# Substitutions in a minibinder against the Cas4 exonuclease

The target is the CRISPR-associated exonuclease Cas4 from Cyanobacteriota.

Target sequence: MQDDYLPLAYLNAWEYCPRRFYLEYQLGEMADNEHIILGRHLHRVVDDEGQQYDGDILTRRHQWVWSDRLRVKGVIDLVEQQGDQLIPVEFKKGAMGRHLSDHFQLCAAGLCLEERTQQPITHGEIFYHSNRRRQHVPFTPELRQATEDAILAAHDSLNAPIPKPITNKRKCQACSLQGICLPFEVNLLRETT

Starting binder sequence: MRADDFLSPEQREKLERAETLFDLLDLIDEIKFNNHGMSKEDLQELAPEISPEVMDRMRRRRR

Structure prediction before any mutation:
Amino acid sequence: MQDDYLPLAYLNAWEYCPRRFYLEYQLGEMADNEHIILGRHLHRVVDDEGQQYDGDILTRRHQWVWSDRLRVKGVIDLVEQQGDQLIPVEFKKGAMGRHLSDHFQLCAAGLCLEERTQQPITHGEIFYHSNRRRQHVPFTPELRQATEDAILAAHDSLNAPIPKPITNKRKCQACSLQGICLPFEVNLLRETT
Amino acid sequence: MRADDFLSPEQREKLERAETLFDLLDLIDEIKFNNHGMSKEDLQELAPEISPEVMDRMRRRRR
Repeated sequence: MQDDYLPLAYLNAWEYCPRRFYLEYQLGEMADNEHIILGRHLHRVVDDEGQQYDGDILTRRHQWVWSDRLRVKGVIDLVEQQGDQLIPVEFKKGAMGRHLSDHFQLCAAGLCLEERTQQPITHGEIFYHSNRRRQHVPFTPELRQATEDAILAAHDSLNAPIPKPITNKRKCQACSLQGICLPFEVNLLRETT
Repeated sequence: MRADDFLSPEQREKLERAETLFDLLDLIDEIKFNNHGMSKEDLQELAPEISPEVMDRMRRRRR
């Protein structure tokens, strides 16, 4: 299995902070190397479940996706065949809000499916459990470009030294990794040198 | 024509029986991971040749 394929889930961390993405990726690679073999087995089971109807809509759960062009991989919670398109659907526990990282992940899944089927996919959907709402997410040219730019930038950052901490105090105060990242301390030292 | 160069008889039969986009997805995955010597470029050229056949069949069934 190629190690340079970026799991789609790490796009959330990239959108938050490049240094957080870098740290989460390194910690995840140390743990996930053991799970790659198990993940291969899980993907085989999901593919074997096949297609199911939910009402008149043909669906498949836990669909493996990948893109050789973008070097990304992941599993989509649900895919629906709506007319001539395979529509990715992601399930989230939180309430619907402004979640740009969710849109990048969903759009990247759509790009993966377009690459494999060579059929256009115009949107995806996010189902929010807490308020039982389904959000329609158009894959506009702007979202597609932003998604591809984020993927490329994330790949590039893994070939460079660890990114410097950001200076946004609110983000760093809310960040669960601040104890490892030490953003206030590192930034203070940079200012004095 | 180019598809005929890369599809085994079993894969050709699967293409002829494919009636959904999921069938197309599974066939593309099989070709990518099972066909000897196929490059990324070959797969990119193959998918546009087989996808319309499945789409036409799928659309006819929906009528």

All structures and effects on binding described here come from computational prediction, not from laboratory experiments.

## Round 1: Leu21→Trp

Following Leu21→Trp, the complex is predicted to be more stable. In the binder's second helix, Leu21 packs against target Gln81, Asp84, Gln85 and Leu86, and its backbone hydrogen-bonds to Gln81. Tryptophan keeps these contacts, reaches target Thr117, Gln119 and Ile121, and hydrogen-bonds to the Asp84 backbone. The broader coverage probably outweighs losses elsewhere, including binder Arg62's salt bridge to Asp84. This variant becomes the working design.

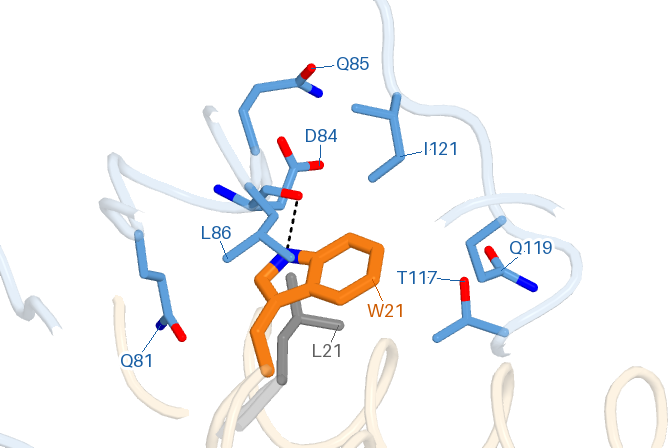
Leu21→Trp, with the old side chain gray, the new one orange, and target residues including Gln81, Asp84 and Thr117 blue. These views use one predicted model apiece and draw its polar contacts as dashes; a bond that most other predictions lack is treated as absent in the text.

## Round 2: Phe33→Asn and Leu43→Ile

In simulations, the Phe33→Asn, Leu43→Ile variant binds about as favorably as the working design. Phe33, in helix 2, rests on target Leu42, whereas asparagine finds no lasting partner. Position 43, in helix 3, only grazes the target with either side chain. Both positions appear peripheral, and neither substitution is kept.

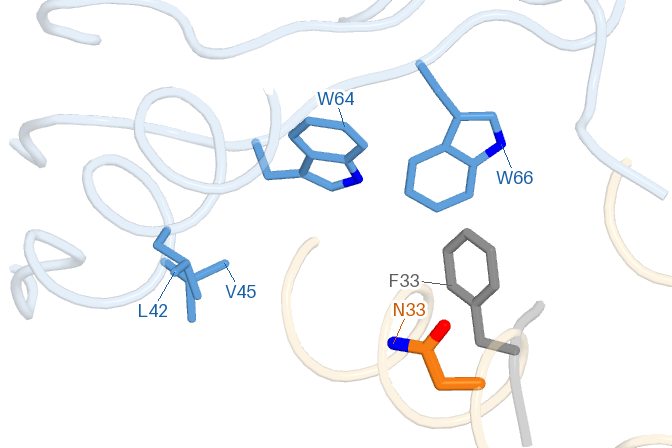
Phe33→Asn near target Leu42, Val45, Trp64 and Trp66.

## Round 3: Ile28→Leu and Phe33→Glu

Ile28→Leu with Phe33→Glu is likely beneficial for binding. Position 28, in helix 2, shifts its packing from target Arg116 to Thr117, which binder Leu25 now also touches. Glu33 gives up target Leu42 and merely brushes Arg44. Closer packing around Thr117 may explain the gain, although neither substitution is tested alone. Both enter the working design.

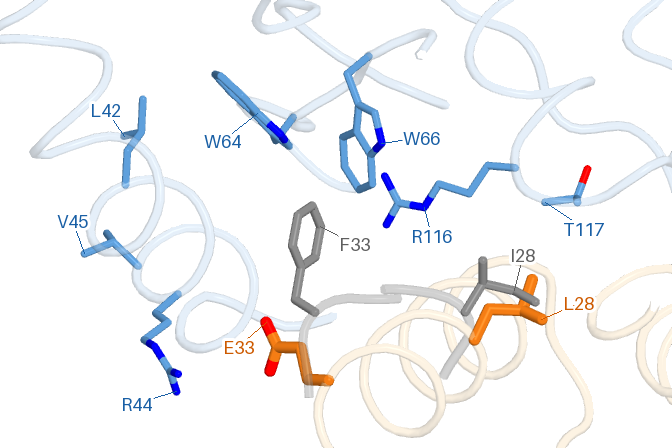
Ile28→Leu and Phe33→Glu with target Leu42, Arg44, Arg116 and Thr117.

## Round 4: Trp21→Leu and Ala47→Asp

With Trp21→Leu and Ala47→Asp, the modelled complex is far less stable, and no reliable pose emerges. The pair removes the large ring and puts a charge where Ala47, in helix 3, fits against target Thr117 and Gln118. Either could contribute, and both are discarded.

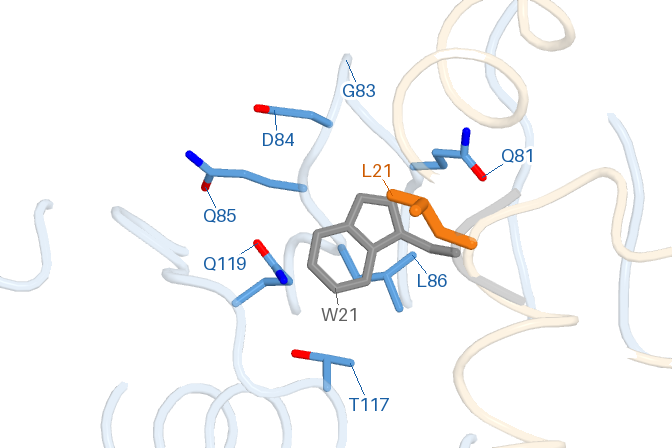
Trp21→Leu beside target Gln81, Asp84, Leu86 and Thr117.

## Round 5: Leu24→Ile

The Leu24→Ile variant is computed to bind far less favorably than the working design. Leu24, in helix 2, packs on target Thr117. Isoleucine loses this contact, and binder Trp21 parts from target Asp84, Gln85 and Ile121. Branching close to the backbone may disturb how the helix sits, despite similar hydrophobicity. Leu24 stays.

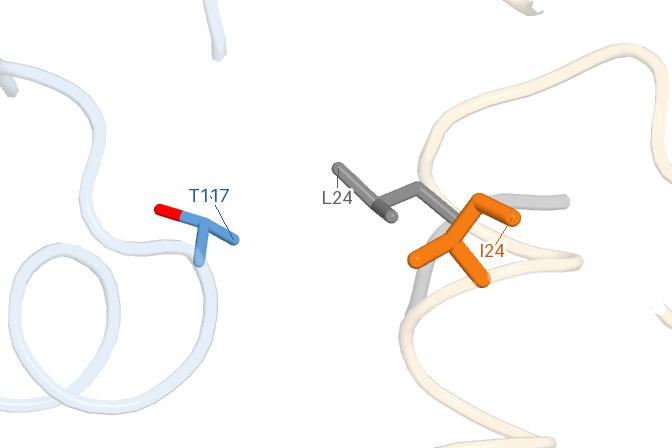
Leu24→Ile next to target Thr117.

## Round 6: Trp21→Leu and Lys32→His

Trp21→Leu with Lys32→His is likely very detrimental to binding. His32, in helix 2, packs on target Trp66, where lysine has no persistent contact. However, Leu21 falls short of target Thr117, Gln119 and Ile121, while binder Leu24, Ala47 and Pro48 lose contacts with target Thr117 or Gln118. The histidine contact seems insufficient compensation, and the pair is dropped.

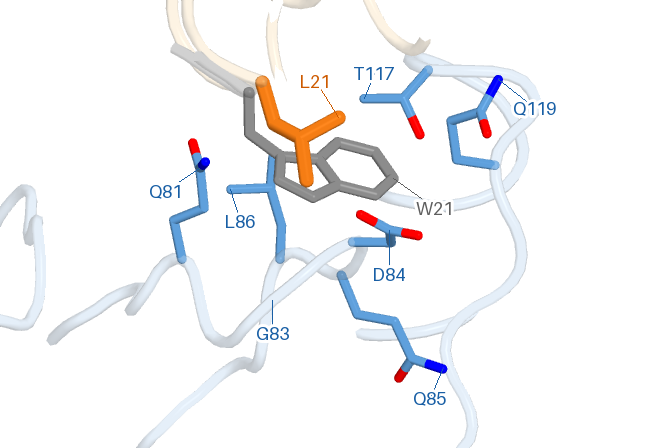
Trp21→Leu among target Gln81, Gln85, Leu86 and Gln119.

## Round 7: Leu25→Lys and Leu28→Asn

After Leu25→Lys and Leu28→Asn, predicted stability falls sharply, and the binder cannot be placed with confidence. Both helix 2 leucines cover target Thr117, and Leu25 also packs on Arg116. Polar replacements plausibly disrupt this nonpolar patch, and lysine brings a like charge toward the arginine. The leucines remain.

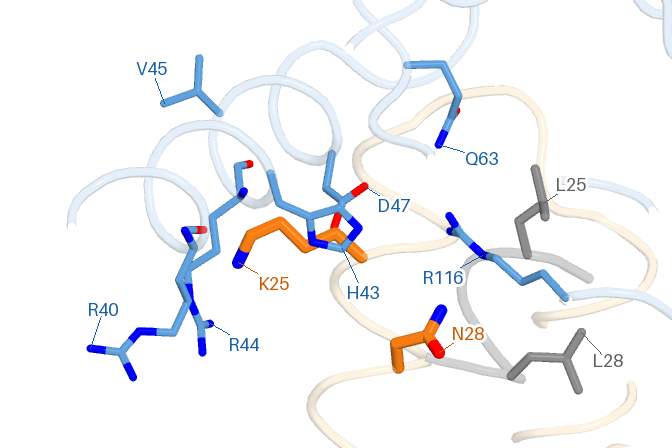
Leu25→Lys and Leu28→Asn overlaid on the earlier pose, with target Arg44, Gln63 and Arg116.

## Round 8: Trp21→Leu

In simulations, the variant carrying Trp21→Leu alone binds far less favorably than the working design. Leucine retains the contacts around target Gln81 and Leu86 but loses Thr117, Gln119, Ile121 and the hydrogen bond to Asp84. Binder Leu24, Ala47 and Pro48 again release target Thr117 or Gln118. In this background the ring appears to secure that whole edge, so Trp21 stays. Its removal could by itself account for rounds 4 and 6.

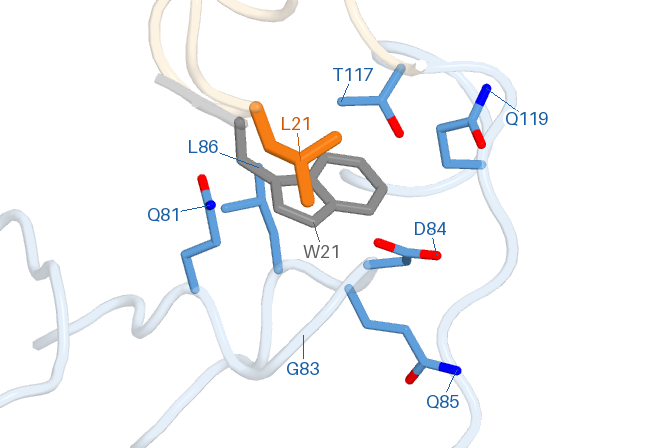
Trp21→Leu with target Asp84, Leu86, Thr117 and Gln119.

## Round 9: Lys40→Gly and Ala47→Asp

Lys40→Gly with Ala47→Asp is expected to harm binding severely, and yields no dependable pose. Lys40 has no stable target contact, but glycine could loosen helix 3. Aspartate may be too large or too polar for the alanine's place against target Thr117 and Gln118. The effects cannot be separated, and neither substitution is adopted.

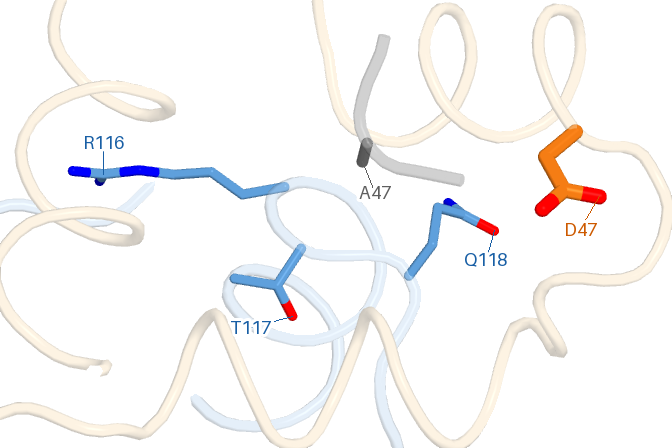
Ala47→Asp superimposed on the earlier pose, near target Arg116, Thr117 and Gln118.

## Round 10: Asp23→Asn and Ala47→Ser

Following Asp23→Asn and Ala47→Ser, the predicted complex is much less stable and its arrangement uncertain. Asp23, in helix 2, hydrogen-bonds to target Gln51, as asparagine could in principle. Serine adds only a hydroxyl beside target Thr117 and Gln118. The earlier contacts do not readily explain so large a loss. Both are set aside.

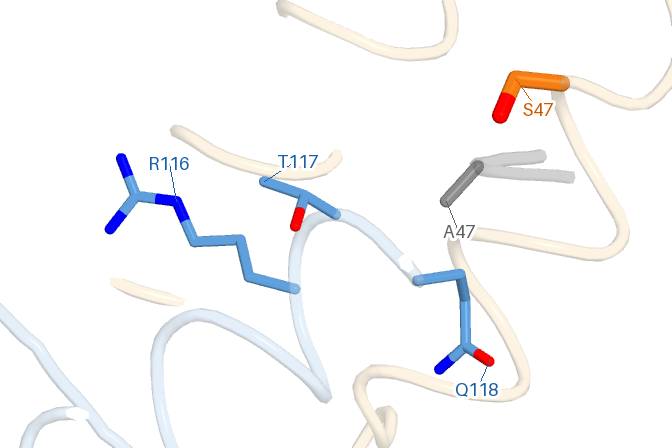
Ala47→Ser placed on the earlier pose, beside target Thr117 and Gln118.

## Round 11: Ser51→Val and Pro52→Ser

The Ser51→Val, Pro52→Ser variant is modelled to bind less favorably than the working design. Ser51, in helix 3, hydrogen-bonds to the backbone of target Thr117. Valine packs there but lacks the hydroxyl, and binder Leu24 and Leu25 also lose Thr117. Ser52 gives up only a marginal touch on target Gln119. The missing hydrogen bond is a plausible cause, and the pair is not retained.

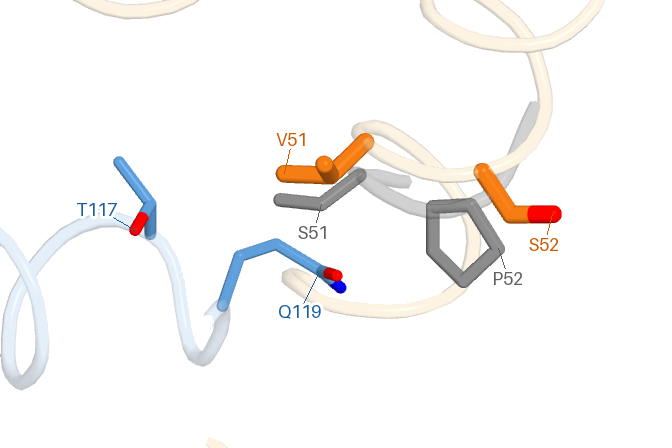
Ser51→Val and Pro52→Ser with target Thr117 and Gln119.

## Round 12: Asp23→Glu and Leu28→Gln

Asp23→Glu with Leu28→Gln is likely highly detrimental to binding, leaving no credible pose. The longer acid may misalign the hydrogen bond to target Gln51, while glutamine puts an amide where leucine packs on target Thr117. The working design is unchanged.

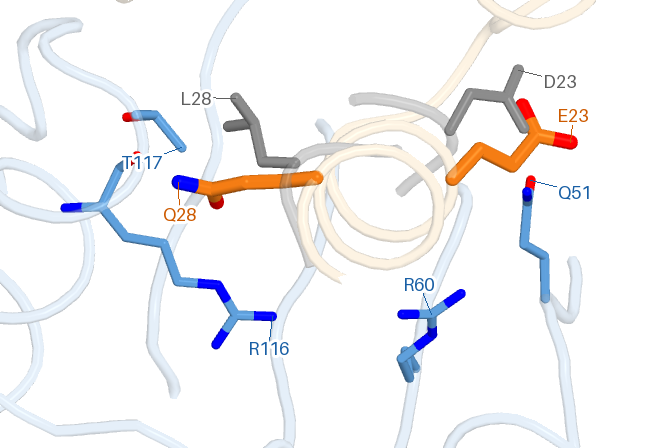
Asp23→Glu and Leu28→Gln overlaid on the earlier pose, with target Gln51, Arg60, Arg116 and Thr117.

## Round 13: Asp23→Lys and Leu24→Glu

With Asp23→Lys and Leu24→Glu, the computed complex is far less stable, again without a trustworthy pose. Lysine cannot accept a hydrogen bond from target Gln51 as aspartate can, and charged glutamate is probably ill suited to leucine's place against target Thr117. Neither is kept.

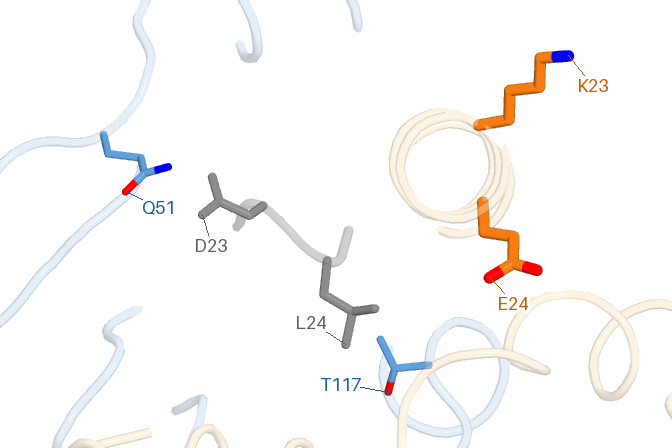
Asp23→Lys and Leu24→Glu mapped onto the earlier pose, with target Gln51 and Thr117.

## Round 14: Met55→Phe and Arg61→Glu

In simulations, the Met55→Phe, Arg61→Glu variant binds much less favorably than the working design. In helix 3, flexible Met55 spans target Asp84 and Gln119, whereas rigid phenylalanine reaches only Asp84. Position 61 makes no sustained contact either way, though its charge reversal could matter indirectly. The contacts explain the large drop only partly, and both substitutions are discarded.

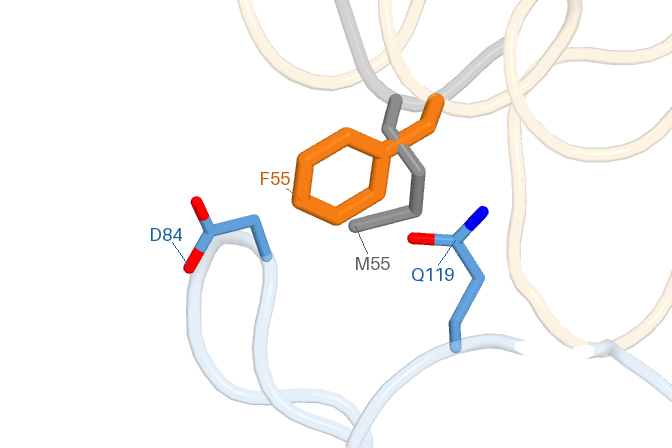
Met55→Phe near target Asp84 and Gln119.

## Round 15: Thr20→Ser and Phe22→Asn

Thr20→Ser with Phe22→Asn is predicted to be strongly detrimental to binding, and the binder's position becomes unresolved. Thr20, in the loop before helix 2, packs on target Leu58. Phe22 lies across target Gln51, Leu58, Thr59, Arg60, Val79 and Leu86, a largely β-strand surface that small, polar asparagine is unlikely to cover. The original residues stay.

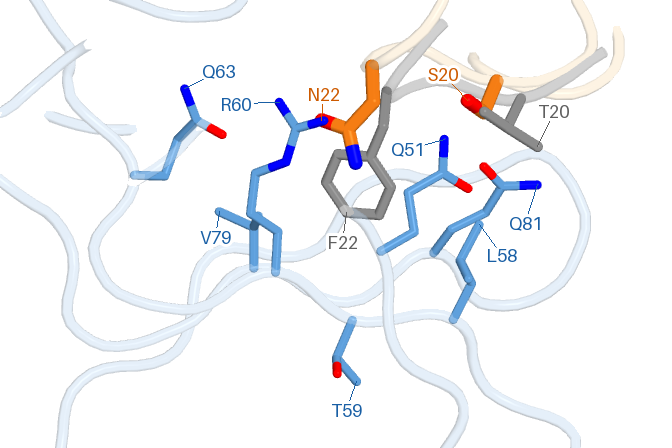
Thr20→Ser and Phe22→Asn laid over the earlier pose, with target Gln51, Leu58, Arg60 and Val79.

## Round 16: Trp21→Leu and Asp29→Arg

Following Trp21→Leu and Asp29→Arg, the complex is predicted to be more stable. In helix 2, Asp29 forms a salt bridge with target Arg116. Arginine instead pairs with target Asp48 and packs on Trp64 and Trp66, whose rings suit its long, flat-ended cation. Leu21 covers less surface than tryptophan but touches target Thr117, and binder Leu25 trades Thr117 for Gln63 and Leu86. Since Trp21→Leu alone fares far worse in round 8, the gain points to Arg29. Both enter the working design.

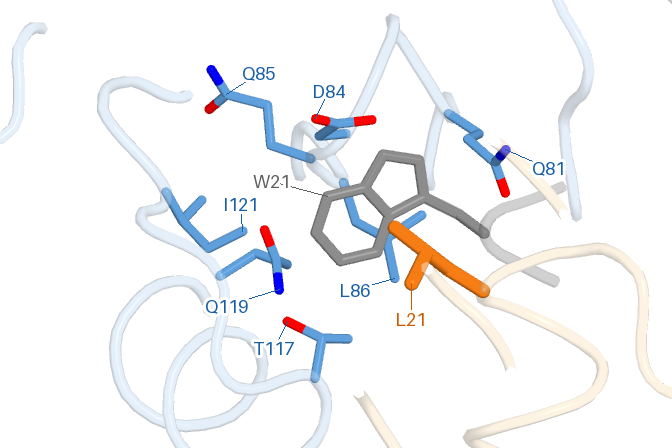
Trp21→Leu with target Gln81, Gln85, Leu86 and Thr117.

## Round 17: Thr20→Asp and Ser39→Thr

The Thr20→Asp, Ser39→Thr variant is computed to bind far less favorably than the working design. Asp20 preserves threonine's hydrogen bond to target Gln51 and its contact with Leu58, but no longer packs on Gln51. Binder Leu21, Leu25 and Arg62 also lose contacts. Loop position 39 stays clear of the target, so a charge beside nonpolar Leu58 is the likelier cause. Neither substitution is retained.

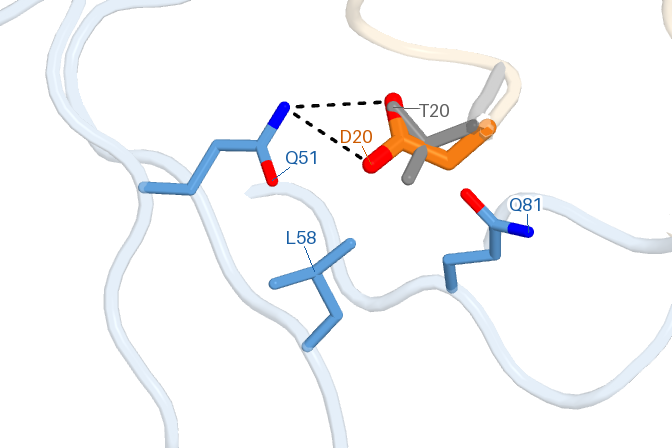
Thr20→Asp beside target Gln51, Leu58 and Gln81.

## Final design

The best design overall comes from round 16 and is predicted to bind far better than the start, with a confidently modelled interface. It carries Ile28→Leu, Asp29→Arg and Phe33→Glu, with position 21 back to leucine.

Final binder sequence: MRADDFLSPEQREKLERAETLFDLLDLLREIKENNHGMSKEDLQELAPEISPEVMDRMRRRRR

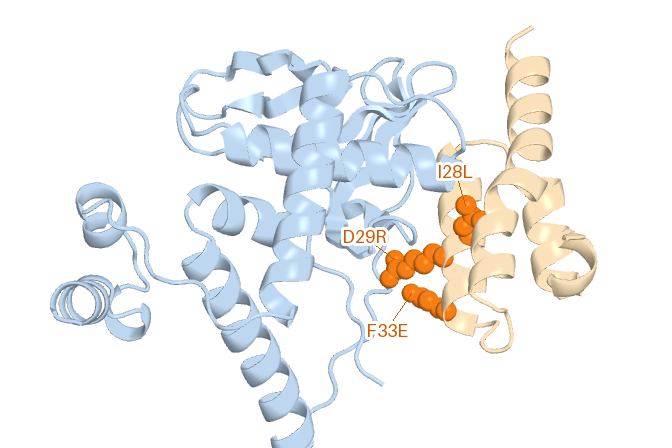
The final complex, with the target pale blue, the binder pale orange and side chains differing from the start as orange spheres.

## What the target favors

The predictions favor a nonpolar face on binder helix 2: aromatic Phe22 over target Leu58, Val79 and Leu86, Leu21 beside Gln81, and Leu25 and Leu28 against Arg116. Position 21 prefers tryptophan alongside Asp29, but leucine serves alongside Arg29; tryptophan with Arg29 is untested. Position 24 prefers leucine to isoleucine, although it has no steady target contact in the final model.

Around this face, the models favor Arg29 against target Asp48, Trp64 and Trp66, with Thr20 and Asp23 hydrogen-bonding to Gln51. Binder Asp26 and Lys32 form salt bridges with target Arg60 and Asp68. Helix 3 supplies a small Ala47, the Ser51 hydroxyl for the target's Thr117 backbone, a flexible Met55, and Arg59 and Arg62 for target Asp84. Binder position 33 tolerates polar residues.

The predictions disfavor polar replacements at binder positions 22, 24, 25, 28 and 47, aspartate at 20, valine at 51, phenylalanine at 55 and replacement of Asp23. These cautions all rest on paired substitutions, so each position's share remains uncertain.